# Editing a minibinder against UPF0102 protein EDD75_1061

The target was UPF0102 protein EDD75_1061, from the Terrabacteria group.

Target sequence: MPDARRRRGAEAEALAAAYLKRKGYQILARNYRCRYGEIDLIAIDQGTLVFVEVRAKSSLHFGTPQESVGYKKQQKLREVARYYLANEWRRGSPCRFDVVAVQFDRESGEMKDLEHIENAF

Starting binder, 90 residues: MDPERILRQQEIYADFSHELRAAARRGDAEEARALLEDFLEVRKRLGFNRPFRMLVRQGLRAARRVGSREVERAIDEAYREGERRLRRRR

Co-folded model of the target and the binder:
């Protein structure tokens, strides 16, 4: 059986992707990897490239997105984004980094809440 | 545009977003208004086409979460003024 934490992370990413699609985003990539690291989701929203970090919610704090994603992780995501912009997306599109935090109900295992933080960092 | 310039502009935009949400959380309506006005000038000077309305939405969301109607009104007013400025381009 897969590790429950790995299963939960994959589930959160799928829920985040579905959420973004409902908001009108187009998903361009899932689990994008390059030599600099990984990005959970890459999407386009009205001409803006959106690099998305997905988290299982247990420590989300209102109004402090930088505290929810550490500086070292932020820098890694910027390196992957730079690679993506140079190699996969050769348009002059602006970009941003978003966080989607998904909270699961401990008893049912179903999604209890989802928070989307645009321009998290 | 090259990736470095794109990411640098992203950092500037994110800084405005961070400061605006922080001002909204503090209930600082004057700072929220000033940030939106400053954004339009920086956007014009740097020539980047980024959605003013997204900053507005983020500020409104933050103000609503803390229940600050004063900040909400200030952001709504700055949005309307900013949209008028953007429409007057020739």
């Amino acid at each position: 059986m897969p590790d429950a934490r790995r299963r939960r992370g994959a589930e959160a990413e799928a829920l985040a992707a579905a959420y973004l699609k409902r908001k009108g985003y187009q998903i361009l990539a899932r689990n994008y990897r390059c030599r600099y690291g990984e990005i959970d989701l890459i999407a386009i929203d009205q001409g803006t490239l959106v690099f998305v970090e997905v988290r299982a919610k247990s420590s989300l704090h209102f109004g402090t997105p930088q505290e929810s994603v550490g500086y070292k992780k932020q820098q890694k995501l910027r390196e992957v984004a730079r690679y993506y912009l140079a190699n996969e997306w050769r348009r002059g599109s602006p970009c941003r980094f978003d966080v989607v935090a998904v909270q699961f109900d401990r008893e049912s295992g179903e999604m209890k809440d989802l928070e989307h933080i645009e321009n998290a960092f | 545009m090259d990736p470095e310039r794109i990411l640098r502009q992203q950092e500037i935009y994110a800084d405005f977003s961070h400061e605006l949400r922080a001002a909204a959380r503090r209930g600082d309506a004057e700072e929220a208004r000033a940030l939106l006005e400053d954004f339009l000038e920086v956007r014009k000077r740097l020539g980047f086409n980024r959605p003013f309305r997204m900053l507005v939405r983020q500020g409104l969301r933050a103000a609503r979460r803390v229940g600050s109607r004063e900040v909400e009104r200030a952001i709504d007013e700055a949005y309307r003024e900013g949209e008028r400025r953007l429409r007057r381009r020739r």

All structures and effects described here came from comparing computed models, and none was measured.

## The first helix and the target's helical face

Trial 1 made P3W+E11F+A14W+Q58H, and the predicted outcome for binding was a large loss against the starting design. Binder P3 had rested on target L85 and A86, E11 had formed a salt bridge with target R78, A14 had grazed target F121, and Q58 had hydrogen-bonded to target N119. The variant could not be placed reliably on the target. Added bulk and the missing acid were plausible causes, but no single edit could be blamed.

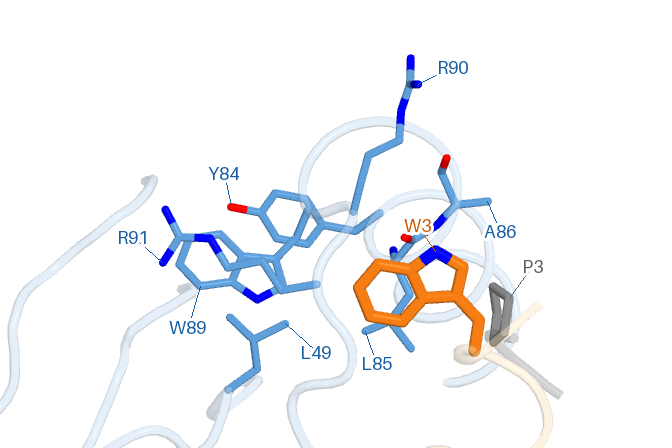
P3W near target L85 and A86, overlaid on the earlier pose, with the old side chain gray, the new one orange and target residues blue. Each close-up shows one of several predicted models, with close polar atoms joined by dashes; the text follows the consensus of the predictions, so the two can differ.

Given I6W+E11Y+R25L+R61Y in trial 2, the model expected greatly diminished binding. Binder I6 had nestled against target L85 and the stretch from G92 to C95, where tryptophan may have been too large. Tyrosine at binder position 11 gave up the charge that paired with target R78, while binder R25 and R61 had made only glancing contact. No dependable pose emerged to show the new contacts.

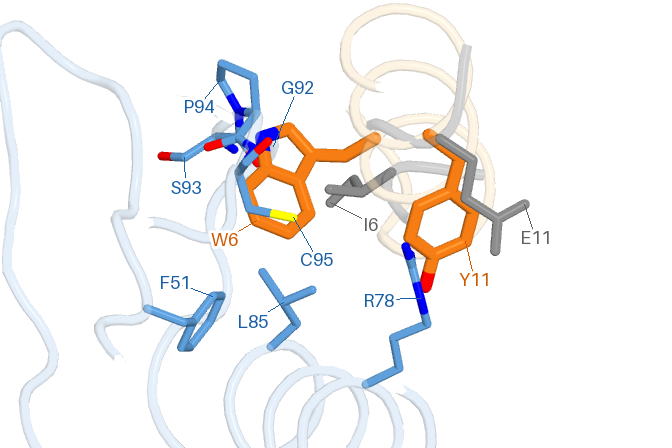
I6W and E11Y overlaid on the earlier pose, near target R78, L85 and G92 to C95.

In trial 3, E4Q+Y13F+Q58M+A62L was predicted to be a much weaker binder. E4Q neutralized the partner of target R82, and Q58M removed the amide that had hydrogen-bonded to target N119. Binder Y13 had also leaned on N119, whereas A62 had no lasting contact. The placement was again uncertain, suggesting that modest changes can be costly together when they strip away polar groups.

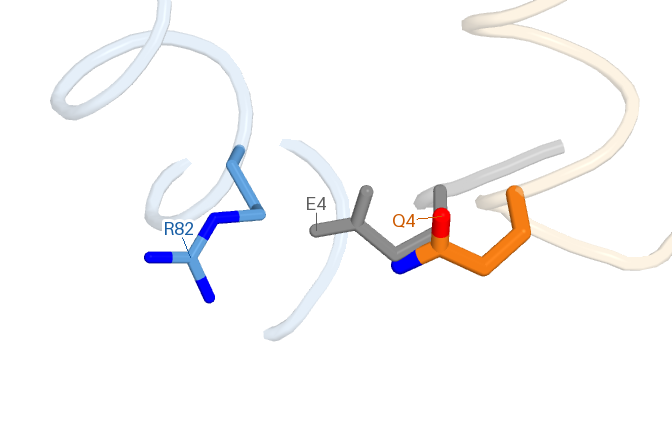
E4Q beside target R82, overlaid on the earlier pose.

## The binder's loop and the flanking helices

Predicted binding after R50Y+R61E, in trial 4, was stronger. Binder R50 had lain against target P94. The tyrosine covered both P94 and C95 and hydrogen-bonded to the C95 backbone, as suits a flat ring with a polar tip. Binder R61 had only brushed target H116, and the glutamate made no steady contact. Elsewhere, binder Q58 gained a hydrogen bond to target E118, and I6 lost touch with target P94. The tyrosine seemed the likelier contributor, but both edits were carried forward in the best design so far.

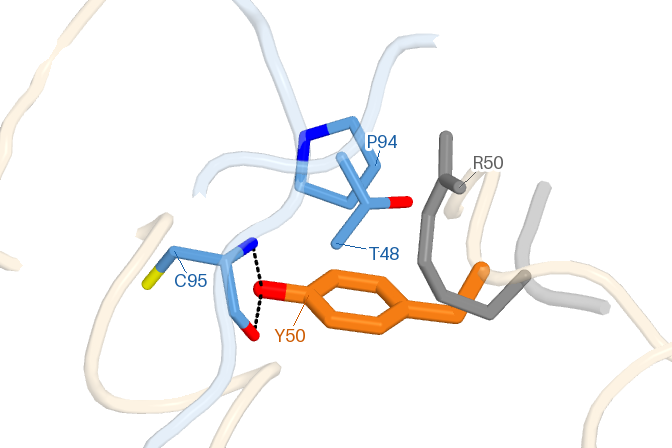
R50Y with target T48, P94 and C95.

L7H+H18F+N49Q+R57Y, in trial 5, was expected to lower affinity sharply. Binder L7 had sat among target R82, L85 and F97, a largely greasy site that probably suited polar histidine poorly. The edits also removed the side chains behind a hydrogen bond from binder H18 to target Q66 and a salt bridge from binder R57 to target E118. Binder N49 had only skimmed target P94. The model found no convincing pose.

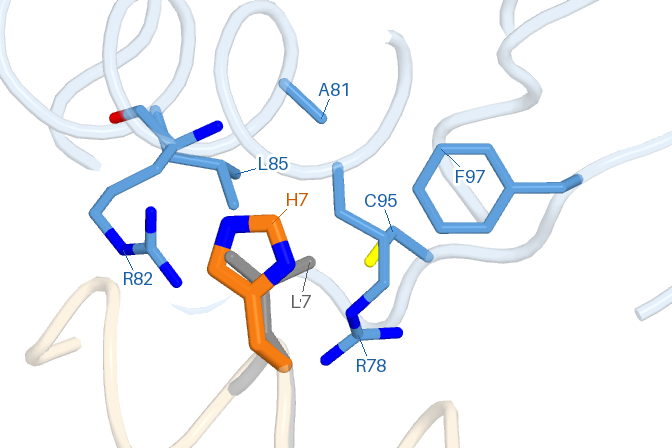
L7H overlaid on the earlier pose, among target R82, L85 and F97.

In trial 6, the P3Y+E4R+L7F+P51F variant was modelled as binding far less tightly than the best design so far. E4R put a positive charge opposite target R82, where a salt bridge had been. Rings replaced the compact binder P3 and L7, both neighbors of target L85, and also P51, at the fringe of target T48. With no reliable complex, repulsion and crowding could not be told apart.

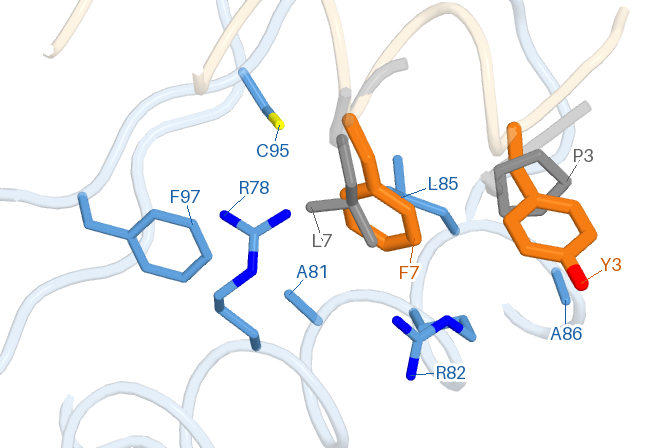
L7F and P3Y overlaid on the earlier pose, near target R82, L85, A86 and F97.

For E4D+L7F+E11G+Y50N in trial 7, the computed outcome was a large loss of binding. Aspartate kept the charge facing target R82 but shortened its reach, while glycine removed the partner of target R78 and may have loosened the helix. The binder also lost its ring against target P94 and C95, and again carried phenylalanine at position 7. Its position on the target remained unresolved.

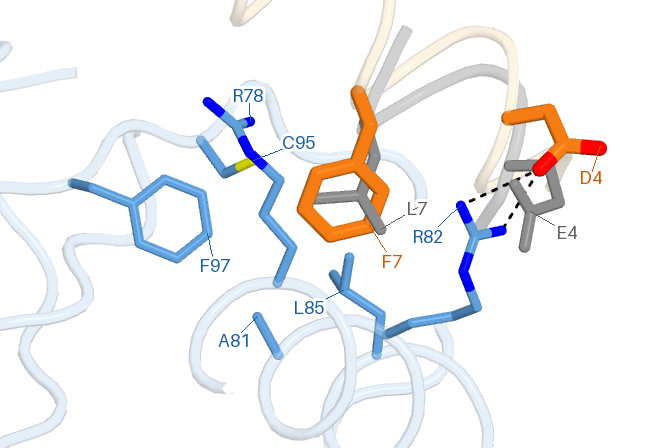
L7F and E4D near target R78, R82, L85 and F97.

With Y50R+M54E in trial 8, the model expected diminished binding. The arginine kept the hydrogen bond to the target C95 backbone and added one to target N119, but it stopped packing on C95 and approached the similarly charged target R96. Binder M54 had touched target D45, whereas the glutamate lay near target E118, another acid. Either repulsion could have outweighed the added hydrogen bond.

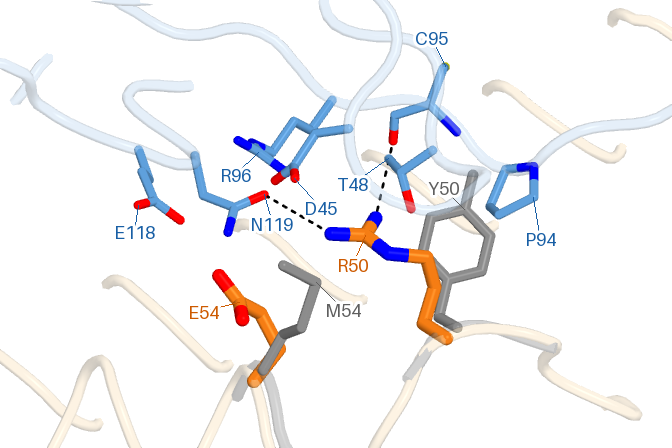
Y50R and M54E with target D45, P94, C95, R96, E118 and N119.

As a variant of the best design so far, L7W+N49V in trial 9 was a far weaker binder in the prediction, with no trustworthy pose. Binder N49 had made only slight contact with target P94, so suspicion fell on forcing tryptophan into the leucine's place among target R82, L85 and F97. The valine could not be ruled out, however.

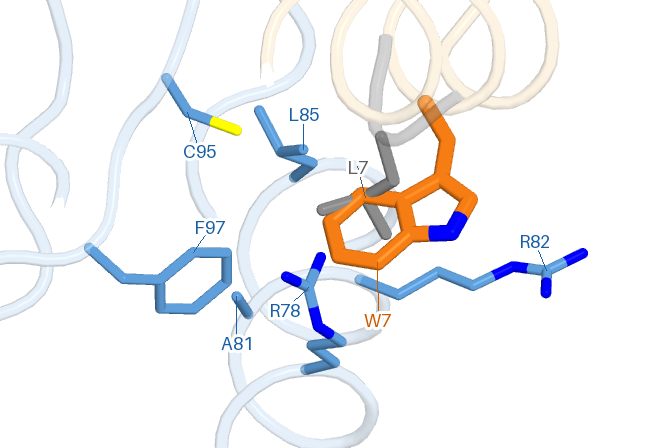
L7W among target R82, L85 and F97.

## The target's tail and the binder's periphery

Modelled binding after A14N, in trial 10, was stronger. Binder A14 had scarcely reached target N119 and F121. Asparagine hydrogen-bonded to N119 and packed against F121, so a small amide appeared to fill the gap while offering a polar partner. Binder M54 also settled against target T48 and R96, although binder E11 and S17 lost packing on target R78 and N119, respectively. The gain belonged to this one edit, which was kept.

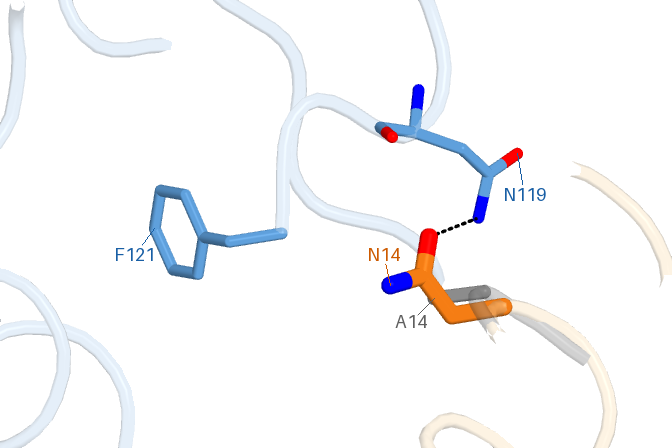
A14N with target N119 and F121.

M1D, in trial 11, was expected to leave affinity about the same. Binder M1 had grazed target G92, and the aspartate hydrogen-bonded to that residue's backbone and packed against target R91. Contacts made by an exposed, probably mobile chain end may be worth little. The edit was not adopted here.

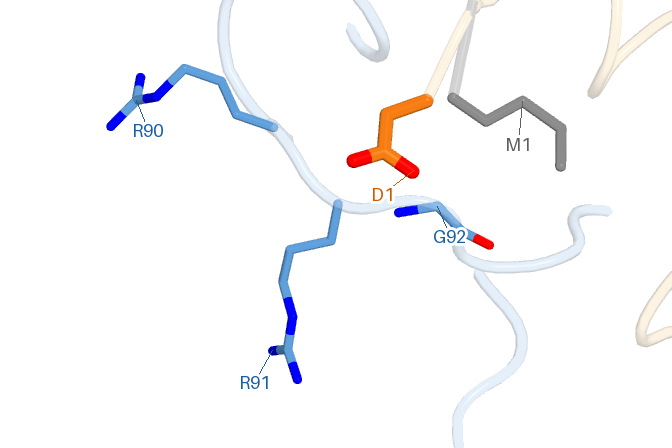
M1D near target R90, R91 and G92.

The V66A variant of trial 12 was predicted to bind about as tightly as the best design so far. Neither residue at binder position 66 made lasting contact with the target, which fit the lack of effect. The valine stayed.

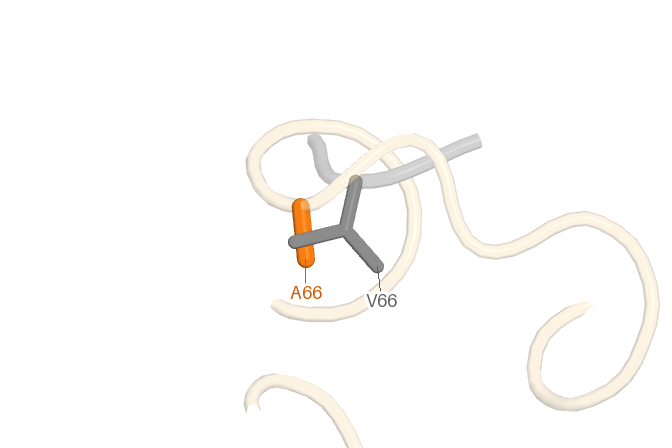
V66A, with no target residue close enough to be drawn.

## The third helix, the loop and the first helix

The predicted outcome for R57Y in trial 13 was a large loss of binding. Binder R57 had formed salt bridges with target D45 and E118, despite lying near the positive target R96. Tyrosine made no steady contact, and binder M54 slipped off target T48. Made alone, this edit suggested that pairing with the two acids far outweighed the nearby repulsion, and it may have contributed to the result of trial 5.

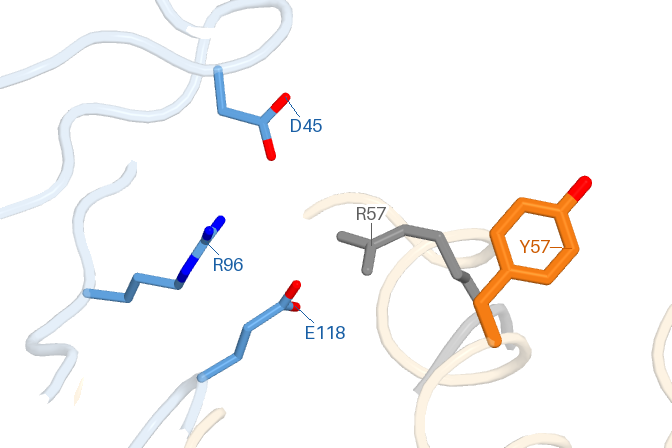
R57Y with target D45, R96 and E118.

Given N14A+Y50R in trial 14, the model expected much poorer binding. Alanine still touched target F121 but lost the hydrogen bond to target N119. Arginine kept its contact with target P94 and its bond to the C95 backbone, but no longer packed on C95. Of the adopted edits only R61E remained, so it apparently could not sustain the gains by itself. Together with trial 8, this hinted that the ring's packing mattered more at binder position 50 than the backbone bond, which arginine could also make.

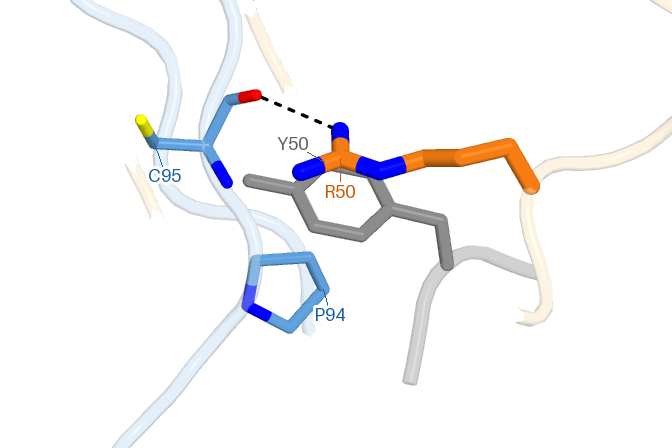
Y50R with target P94 and C95.

In trial 15, M1D+H18R+L35V+M54Q was computed to be a stronger binder. Binder M54 had packed on target T48 and R96, and glutamine hydrogen-bonded to both, as well as to the target D45 backbone. A neutral amide can donate and accept hydrogen bonds among mixed charges without the repulsion seen for glutamate in trial 8. Binder D1 merely brushed target G92, position 35 stayed off the interface, and H18R gave up a hydrogen bond to the target N119 backbone. Binder N14 gained a bond to that backbone, while S17 and Q58 gained packing on N119. M54Q offered the clearest explanation but was not tested alone, and all four edits were carried forward.

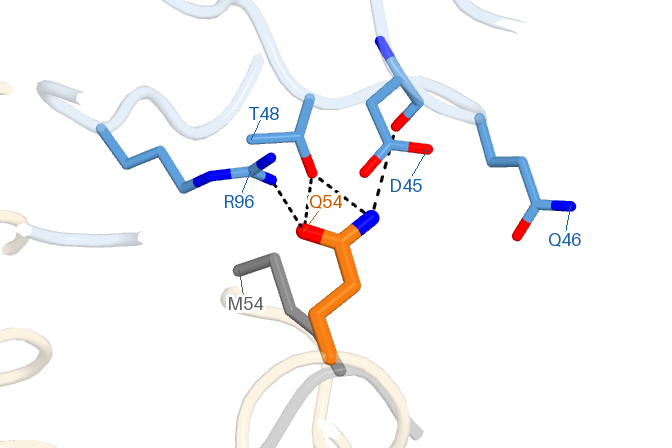
M54Q with target D45, Q46, T48 and R96.

Predicted binding after N49W, in trial 16, was much weaker. Binder N49 had by now packed against target P94, which the larger tryptophan hardly reached. Binder N14 and Q54 lost their hydrogen bonds to the backbones of target N119 and D45, respectively, and S17 came away from N119. These scattered losses suggested that the ring disturbed the loop or shifted the whole binder.

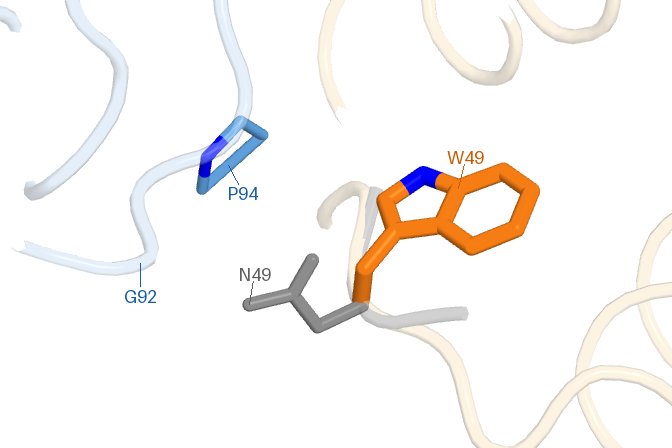
N49W near target G92 and P94.

L7Y, in trial 17, was expected to lower affinity greatly. Replacing the leucine among target R82, L85 and F97 was enough by itself to leave the model without a credible pose. Histidine, phenylalanine and tryptophan had fared similarly alongside other edits, so the site probably had little room for a rigid ring, whatever its polarity.

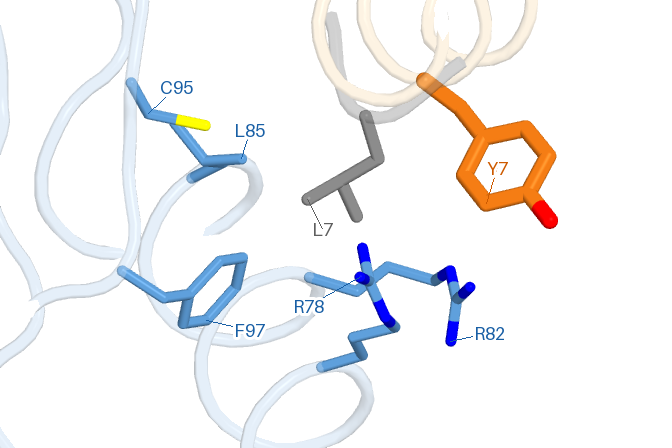
L7Y overlaid on the earlier pose, among target R78, R82, L85, C95 and F97.

## What the target wants from a binder

The best design overall came from trial 15 and carried M1D+A14N+H18R+L35V+R50Y+M54Q+R61E. It had a confidently modelled interface and was predicted to bind far better than the starting design.

Final sequence: DDPERILRQQEIYNDFSRELRAAARRGDAEEARAVLEDFLEVRKRLGFNYPFRQLVRQGLEAARRVGSREVERAIDEAYREGERRLRRRR

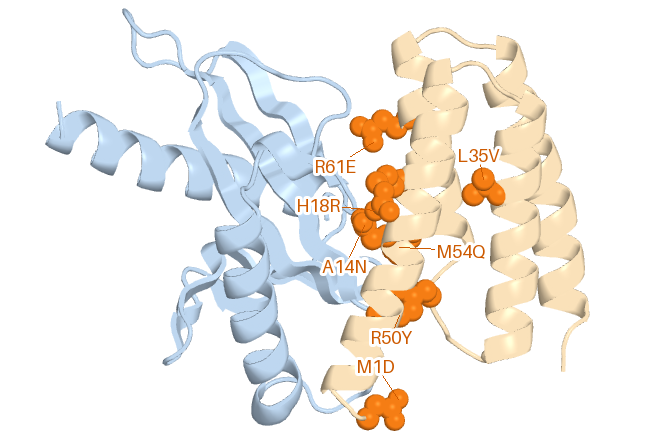
The final complex, with the target pale blue, the binder pale orange and the side chains changed from the start as orange spheres.

The predictions favored compact, nonpolar side chains against target L85 and its neighbors: binder P3, I6 and especially L7. Beside them, binder E4 and E11 paired with target R82 and R78, although neither acid was tested alone. Binder Q10, never edited, hydrogen-bonded to target R78 and the F121 backbone.

At the target's tail and strands, the models favored neutral amides: binder N14 for target N119 and, with less direct support, Q54 for target D45, T48 and R96 and Q58 for target E118 and N119. Binder position 57 called for a positive side chain reaching target D45 and E118. In the loop, the better designs had binder Y50 across target P94 and C95, next to a small residue at 49.

The predictions argued most directly against a ring at binder position 7, tryptophan at 49 and loss of the arginine at 57. Combined edits also cautioned against placing like charges opposite target R82, R96 or E118. Single edits at binder positions 1 and 66 made little predicted difference.